Side-chain swaps in a minibinder against a DUF1036 protein

The target, a DUF1036 domain-containing protein from an unclassified Okeania (possibly one domain of it): MFKFNFVARLTAITLLATTSIPLISLPAHAKVRGLKVCNDSHERVSVALAKKSGNSWVSSGWWNIDPGDCKKLIDGKVKNRTYGIYARGLRGGVWPRNKPLCVENSRFEYHYADSSCAYGKWVRFNIIRPGKMKYTYRLTPRR

The starting binder, 68 residues long: YRVVEEKFSDREMERIVRRLLRYIERRRGISLRGIDPDEVLDEDLSEEDEALLDELQDEAWRRRRRRQ

Computed backbone of the complex, before any changes:
Amino acid sequence: MFKFNFVARLTAITLLATTSIPLISLPAHAKVRGLKVCNDSHERVSVALAKKSGNSWVSSGWWNIDPGDCKKLIDGKVKNRTYGIYARGLRGGVWPRNKPLCVENSRFEYHYADSSCAYGKWVRFNIIRPGKMKYTYRLTPRR
Amino acid sequence: YRVVEEKFSDREMERIVRRLLRYIERRRGISLRGIDPDEVLDEDLSEEDEALLDELQDEAWRRRRRRQ
């Protein structure tokens, strides 16, 4: 037996306004449930993101974040997904990490980043699970 | 250095989404009783409801910070 779902109740009660749908009715709504990284440290930080693609990992970079700033790395649903975050401070700051994945020195998207690294270098990512709602990863200067 | 994660537990998520649902119920004059909060998060909400969800999350986060 299935519960009457959220969408069905909204559509069953709300009368359909039959108007032309403008091309601007778009995914701006999803951007409030993404993955954000904030740099609370005192140095510029470069961040790489890893996510699962099928049975392998894809890493990508770089997001450069000045002290006191944030950048949204994923604008959309993060629910029940697992990611990796690698952050390197310009003046040598490091944050906890455990999983080796491949990165490249410049802007990149590296497929099978968990299996080979012929054109990049192995670094350790911190594996995270953002949960079901918006998520912020804060890089603090505290030990 | 340390990382701080700002995320909500499943219980906190459910509480926040139930608050959202109560606002939608009042605004639209409908019943959303028995709706699984997890199901709500699988859908694209209206711009107004997404903004409200975002504000409710920020408010909950501010309350958590004050308790610490």
């Amino acid at each position: 037996m299935f519960k009457f779902n959220f969408v069905a109740r909204l559509t069953a009660i709300t009368l359909l306004a039959t108007t032309s749908i403008p091309l601007i009715s778009l995914p701006a709504h999803a951007k409030v449930r993404g993955l954000k990284v904030c740099n609370d440290s005192h140095e510029r930080v470069s961040v790489a993101l890893a996510k699962k693609s099928g049975n392998s990992w894809v890493s990508s970079g770089w997001w450069n974040i000045d002290p006191g700033d944030c950048k949204k790395l994923i604008d959309g649903k993060v629910k029940n997904r697992t990611y990796g975050i690698y952050a390197r401070g310009l003046r040598g700051g490091v944050w906890p990490r455990n999983k080796p994945l491949c990165v490249e020195n410049s802007r990149f998207e590296y497929h099978y980043a968990d299996s080979s690294c012929a054109y990049g270098k192995w670094v350790r990512f911190n594996i995270i699970r953002p949960g079901k709602m918006k998520y912020t990863y804060r890089l603090t200067p505290r030990r | 250095y340390r990382v701080v994660e700002e995320k909500f537990s499943d219980r906190e998520m459910e509480r926040i989404v139930r608050r959202l649902l109560r606002y939608i119920e009042r605004r639209r004059g409908i019943s959303l009783r028995g709706i699984d909060p997890d199901e709500v998060l699988d859908e694209d909400l209206s711009e107004e409801d997404e903004a409200l969800l975002d504000e409710l999350q920020d408010e909950a986060w501010r309350r958590r910070r004050r308790r610490q």

The site centres on the target's strand from K134 to T140, flanked by loops bearing W95, M133 and several lysines and arginines. The starting binder pairs its own strand with this one and sets three helices alongside. Structures and binding effects here are all computed, and none is measured at the bench. Each round alters the incumbent, the best design so far, and is compared with it.

Round 1 makes the swaps V3->A and D42->E. The variant's predicted grip on the target is far looser. In the binder's strand, V3 rests on the target's W95 and Y137, while D42 in helix 2 forms a salt bridge with target K79. Alanine offers the rings less surface and glutamate holds its charge farther out. With no reliable pose for the variant, either could be responsible.

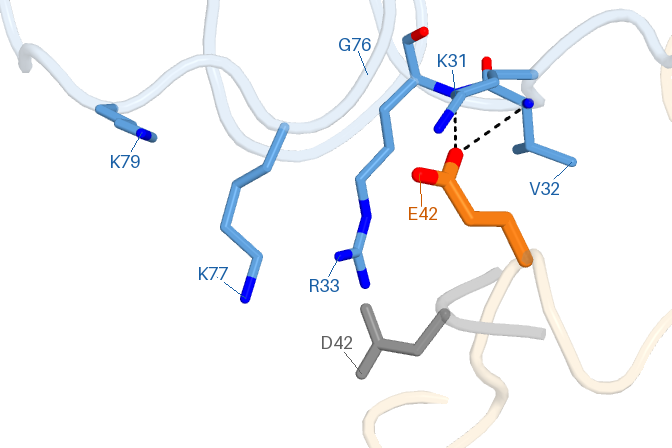
D42->E near target R33, K77 and K79, with the old side chain gray, the new one orange and target residues blue. Here and below, any dashes link polar atoms that lie close in one sampled model; only those that persist from model to model count as bonds in the text.

Round 2 tries K7->Y and D38->R. Carrying these, the binder is expected to attach much less firmly. Its K7, just past the strand, hydrogen-bonds to the backbone of target R129 and lies against Y135. Its D38 in helix 2 pairs with target K79 and K132, where arginine would set positive charge against positive charge. No dependable pose emerges to test that reading.

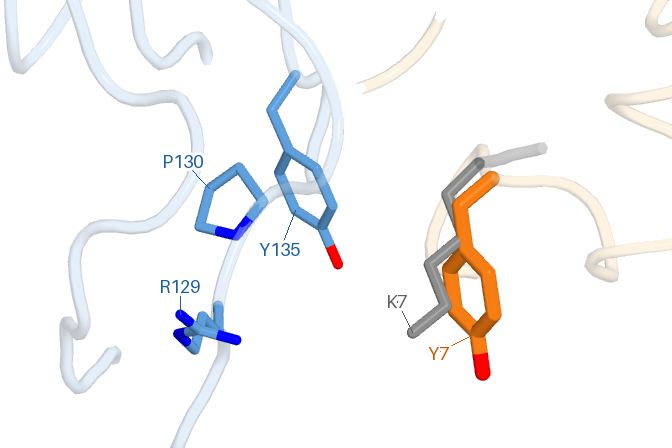
K7->Y with target R129, P130 and Y135.

Round 3 combines V4->A, R33->E, E43->P and L53->R. Predicted binding drops steeply. Binder V4 touches target T140, and binder L53 touches target M133. The binder's loop residues R33 and E43 use their backbones to bond to the target's R9 and R33, respectively. Two nonpolar side chains go and proline constrains a loop, but the variant's placement is too uncertain to separate these effects.

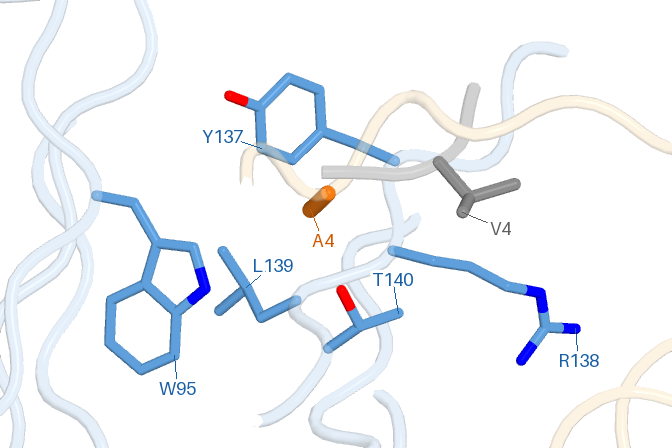
V4->A with target R138, L139 and T140.

Round 4 makes D38->N and E39->Q in helix 2. The modelled grip is much looser, with no trustworthy pose. The amides keep the shape of the acids but shed their charge. That would remove binder D38's salt bridges to target K79 and K132, and might weaken E39's hydrogen bond to the backbone of target F6.

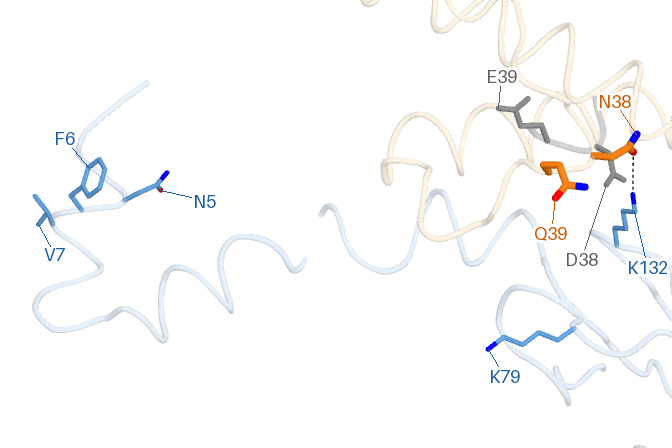
D38->N and E39->Q with target N5, F6, K79 and K132.

Round 5 brings Y1->G, V4->K, E43->L and L52->F. With these, the binder is predicted to attach more firmly, and the variant becomes the incumbent. G1 gives up tyrosine's packing around target W95 and P141 but keeps the backbone bond to V94. K4 likewise keeps the backbone pairing with target R138 while losing the touch on T140. L43 grazes target K77, in place of glutamate's contacts with target V7 and R33, and position 52 has no lasting contact before or after.

The pose shifts as well. Binder L41 gains packing on target M133 and binder D42 a salt bridge to target K132, while binder R2 lets go of target R142 and R143. The benefit may lie in this reseating, and no single swap can claim it.

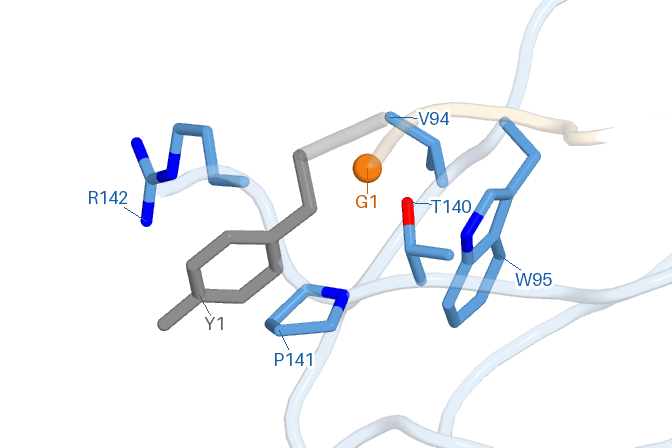
Y1->G with target V94, W95 and P141.

Round 6 tests L43->F, E47->K, D54->K and R63->H. Computed binding falls sharply, and the pose becomes uncertain. In helix 3, binder D54 forms a salt bridge with target K134 and lies against K31, so a lysine there would probably be repelled. Binder L43 only brushes target K77, and E47 and R63 have no steady partners, though E47->K adds more positive charge.

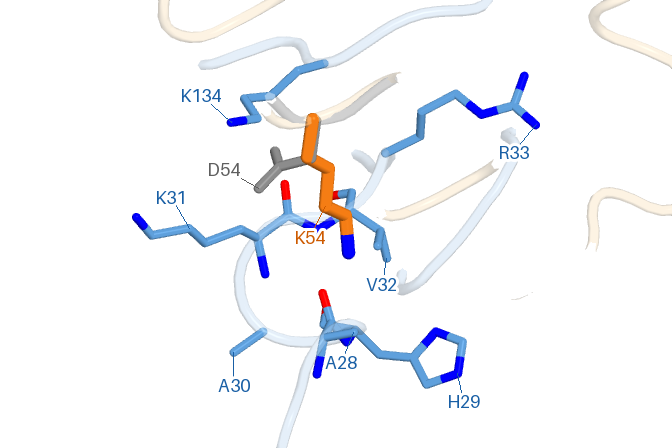
D54->K with target K31, V32, R33 and K134.

Round 7 makes R18->K and Q57->K. The predicted grip is far looser, without a reliable pose. Binder R18 in helix 1 has no regular target contact. Q57 in helix 3 leans on target M133 and hydrogen-bonds to the backbone of K134. Replacing that neutral amide with a charge is the likelier cause, although it is not tested alone.

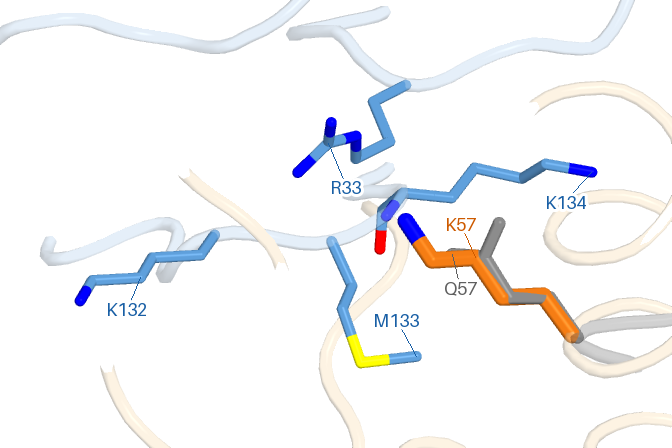
Q57->K with target K132, M133 and K134.

Round 8 tries G1->F and K7->V. So changed, the binder is expected to attach much less firmly, and it cannot be placed with confidence. Binder G1 bonds to target V94 through backbone alone, and the starting design accommodated a ring at this position. Suspicion therefore leans toward V7, which is short and lacks the amine that K7 offers to the backbone of target R129.

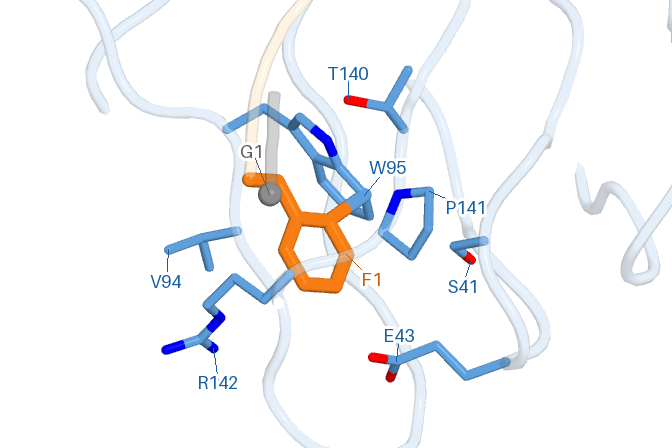
G1->F with target V94, W95 and P141.

Round 9 makes W61->L and R63->E in helix 3. Predicted binding rises, and this design takes over as incumbent. Binder W61 has no steady target contact, whereas L61 lightly touches target K134. Position 63 stays clear of the target with either residue. A less positive helix may suit the basic site, but the contacts explain little and the two swaps share the result.

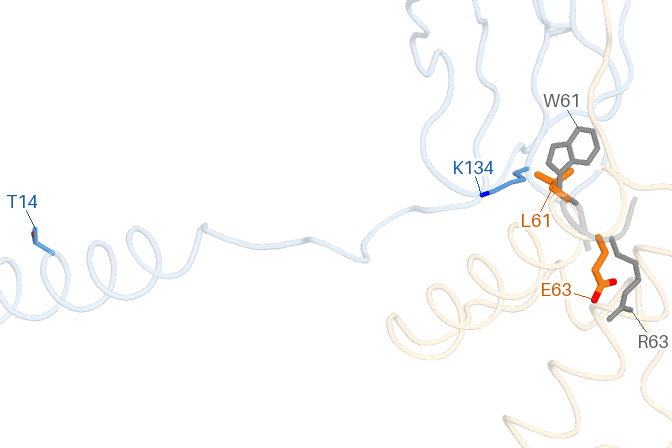
W61->L and R63->E with target T14 and K134.

Round 10 makes the lone swap I35->F. The variant's computed grip is much looser. In the current pose, neither side chain at this loop position stays in touch with the target. Elsewhere, binder D54 loses its salt bridge to target K134, and binder D42 and E50 lose their packing on target K132 and V32. The larger ring may disturb how the binder's helices sit, an indirect effect that the contacts cannot confirm.

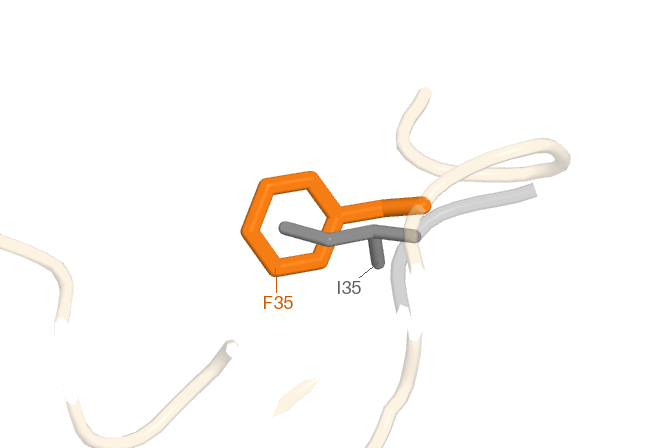
A close view of I35->F, with no target residue near enough to draw.

Round 11 pairs D38->N with L45->R. Carrying both, the binder is predicted to attach far less firmly and has no dependable pose. Binder D38 now bonds to target K132 through its backbone, which asparagine could also do, and loop residue L45 just reaches target R33. Both swaps make the binder more positive near basic target residues, a plausible common cause.

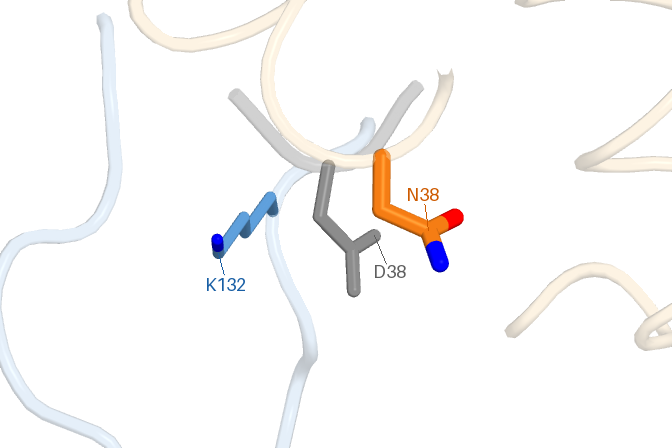
D38->N with target K132.

Round 12 makes K4->I alone. Modelled binding rises, giving a new incumbent. Binder I4 preserves the backbone pairing with target R138 and restores the packing on T140 that valine had. A beta-branched side chain suits a strand, and removing a positive charge beside target R138 may also help.

Other contacts adjust. Binder E50 moves its packing from target V32 to K31, while binder D54 bonds to the backbone of target V32 and Q57 settles against that valine. Binder R2 loses a bond to target W95, and D42 its packing on target K132.

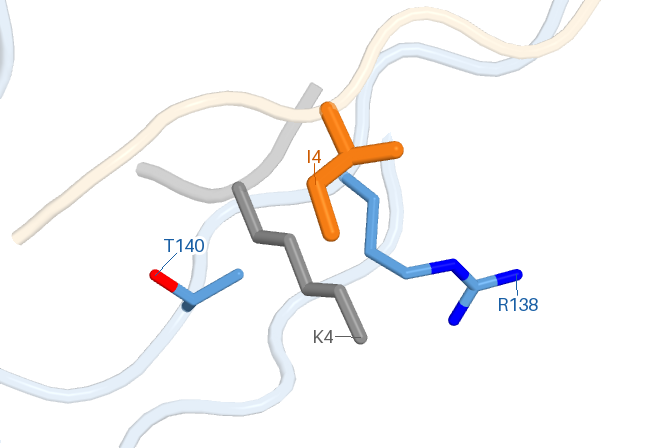
K4->I with target R138 and T140.

Round 13 combines E5->N, D42->T, D44->F and D54->I. The expected grip is far looser, and no reliable pose remains. Binder E5, in the strand, hydrogen-bonds to target Y135 and lies against it. Binder D42 and D44 form salt bridges with target K132 and K77, and D54 bonds to the backbone of target V32. All these acids go at once, so their separate worth is unknown.

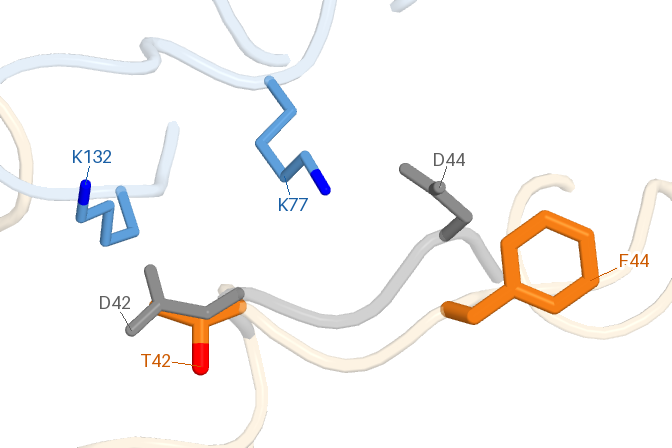
D42->T and D44->F with target K77 and K132.

Round 14 tries V3->A, F8->L, R28->E and Q57->M. This binder is predicted to attach much less firmly, in a shifted pose. A3 still reaches target Y137 but loses W95, and L8 lacks phenylalanine's contact with target M133. M57 packs on target M133 and K134 but cannot make glutamine's hydrogen bond. Position 28 has no steady contact either way.

Binder I16 also leaves target M133, and D42 loses its bonds to target K77 and K132. New contacts, including a salt bridge from binder D38 to target K79, apparently do not compensate.

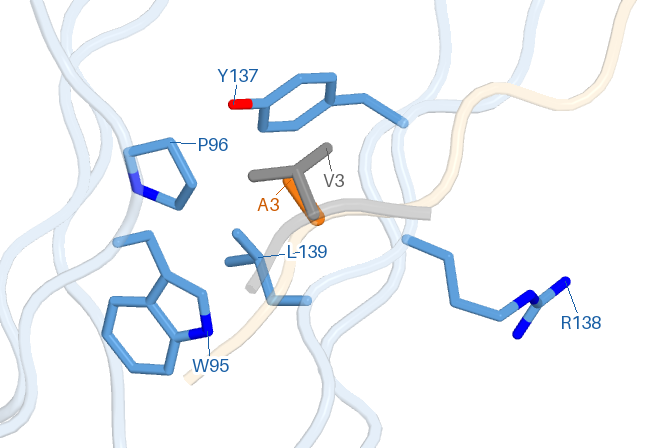
V3->A with target W95 and Y137.

Round 15 makes E5->S and L43->F. Predicted binding drops heavily, leaving the pose in doubt. Serine is uncharged and probably too short to reproduce binder E5's bond to target Y135. Binder L43 holds target K77 through its backbone, which a bulkier ring might displace. The two effects cannot be told apart here.

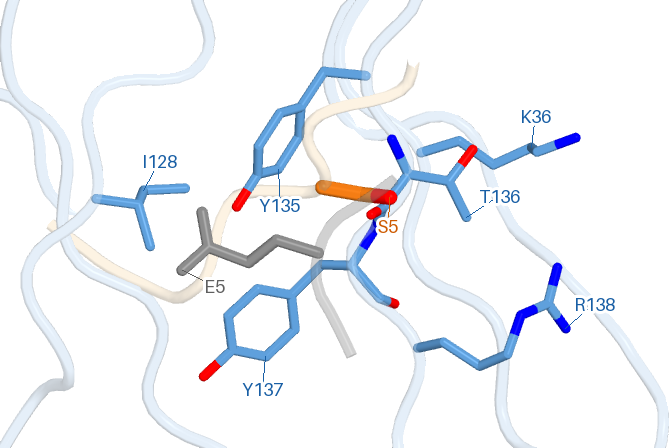
E5->S with target Y135, T136 and Y137.

Round 16 brings K7->R, L53->A, D54->S and D58->E. The modelled grip is much looser. Binder R7 still lies on target Y135 but misses lysine's bond to the backbone of R129. A53 loses leucine's packing on target R33, S54 loses aspartate's bond to the backbone of target V32, and both merely graze that valine. E58 gains a salt bridge to target K134, yet binder L43 and D44 release target K77. The added ion pair seems a poor trade for the close fit lost.

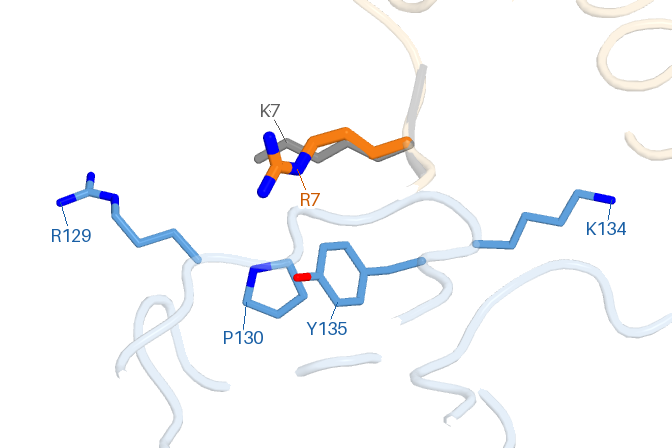
K7->R with target R129, P130 and Y135.

Round 17 tests V3->I, E5->R, I35->M and D58->E. With these, the binder is expected to attach far less firmly, and its position is unresolved. Binder V3 gains bulk where it meets target W95 and Y137, and E5 reverses its charge beside target Y135. Binder I35 has no steady contact and D58 only skims target V32. The reversal is the most drastic change, but it is not isolated.

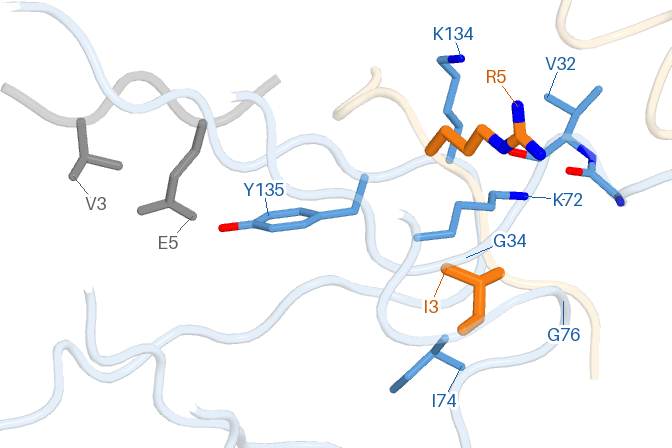
V3->I and E5->R with target residues including K134 and Y135.

Round 18 makes only E5->Q. Computed binding drops steeply, with no trustworthy pose. Glutamine matches glutamate's length, so reach alone is not enough at binder position 5. The charged carboxylate is probably a stronger acceptor for the hydroxyl of target Y135, and better suited to the basic surroundings. This fits the asparagine, serine and arginine variants too.

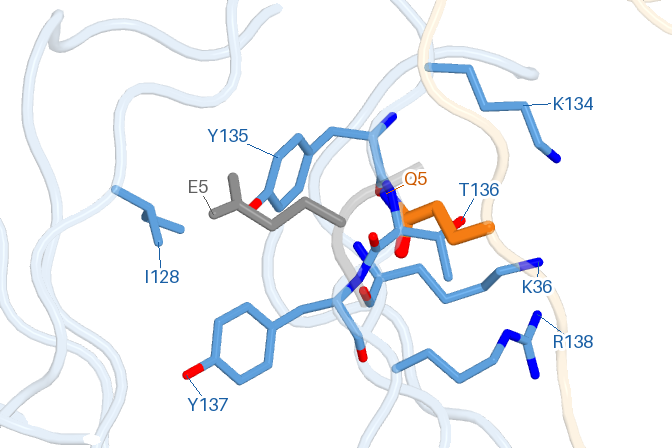
E5->Q with target K36, K134 and Y135.

Round 19 combines I4->L, E5->L, L53->S and Q57->K. The predicted grip is far looser, again without a reliable pose. L4 gives up beta branching beside target T140, and S53 offers little surface to target R33. K57 replaces the amide bonded to the backbone of target K134. L5 cannot hydrogen-bond to target Y135, and round 18 suggests that losing this glutamate could suffice.

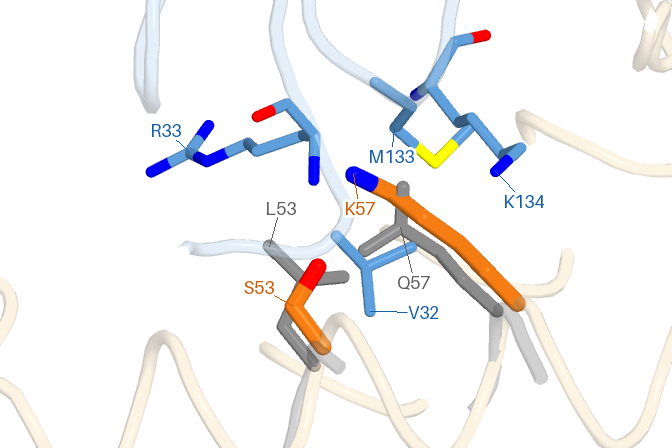
Q57->K and L53->S with target V32, R33, M133 and K134.

The best design overall is the incumbent from round 12. It differs from the start by Y1->G, V4->I, E43->L, L52->F, W61->L and R63->E, and is predicted to bind far better, with a confidently modelled interface.

Its sequence: GRVIEEKFSDREMERIVRRLLRYIERRRGISLRGIDPDEVLDLDLSEEDEAFLDELQDEALRERRRRQ

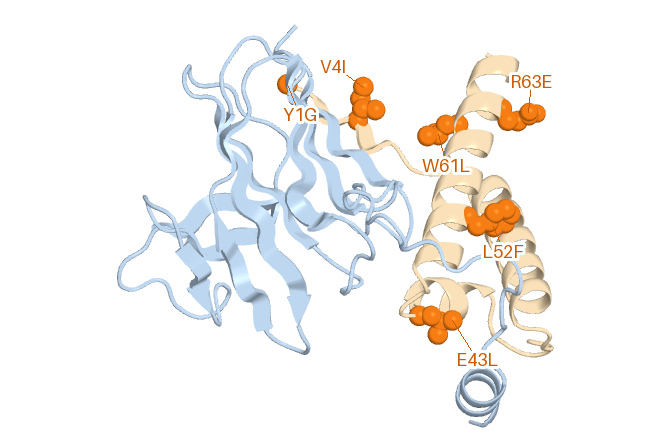
The whole final complex, with the target pale blue, the binder pale orange and side chains that differ from the start as orange spheres.

The predictions favor a binder strand whose positions 2, 4 and 6 pair through the backbone with target T140, R138 and T136. Single swaps support isoleucine over lysine at position 4, against target T140, and glutamate at position 5, against target Y135. Evidence from combined swaps points to valine at position 3, on target W95 and Y137, and lysine at position 7, reaching the backbone of target R129.

Beside the strand, the favored design surrounds target M133 with the nonpolar F8, M13, I16 and L41, and bonds Q57 and D54 to the backbones of target K134 and V32. Its acids E6, D42, D44 and E50 meet target R138, K132, K77 and R33, respectively. These contacts are untested individually. The predictions argue against neutralizing E5 or putting phenylalanine at binder position 35 and, less certainly, against stripping acids from the helices, adding positive charge near the site, or shrinking the side chains at binder positions 3 and 53.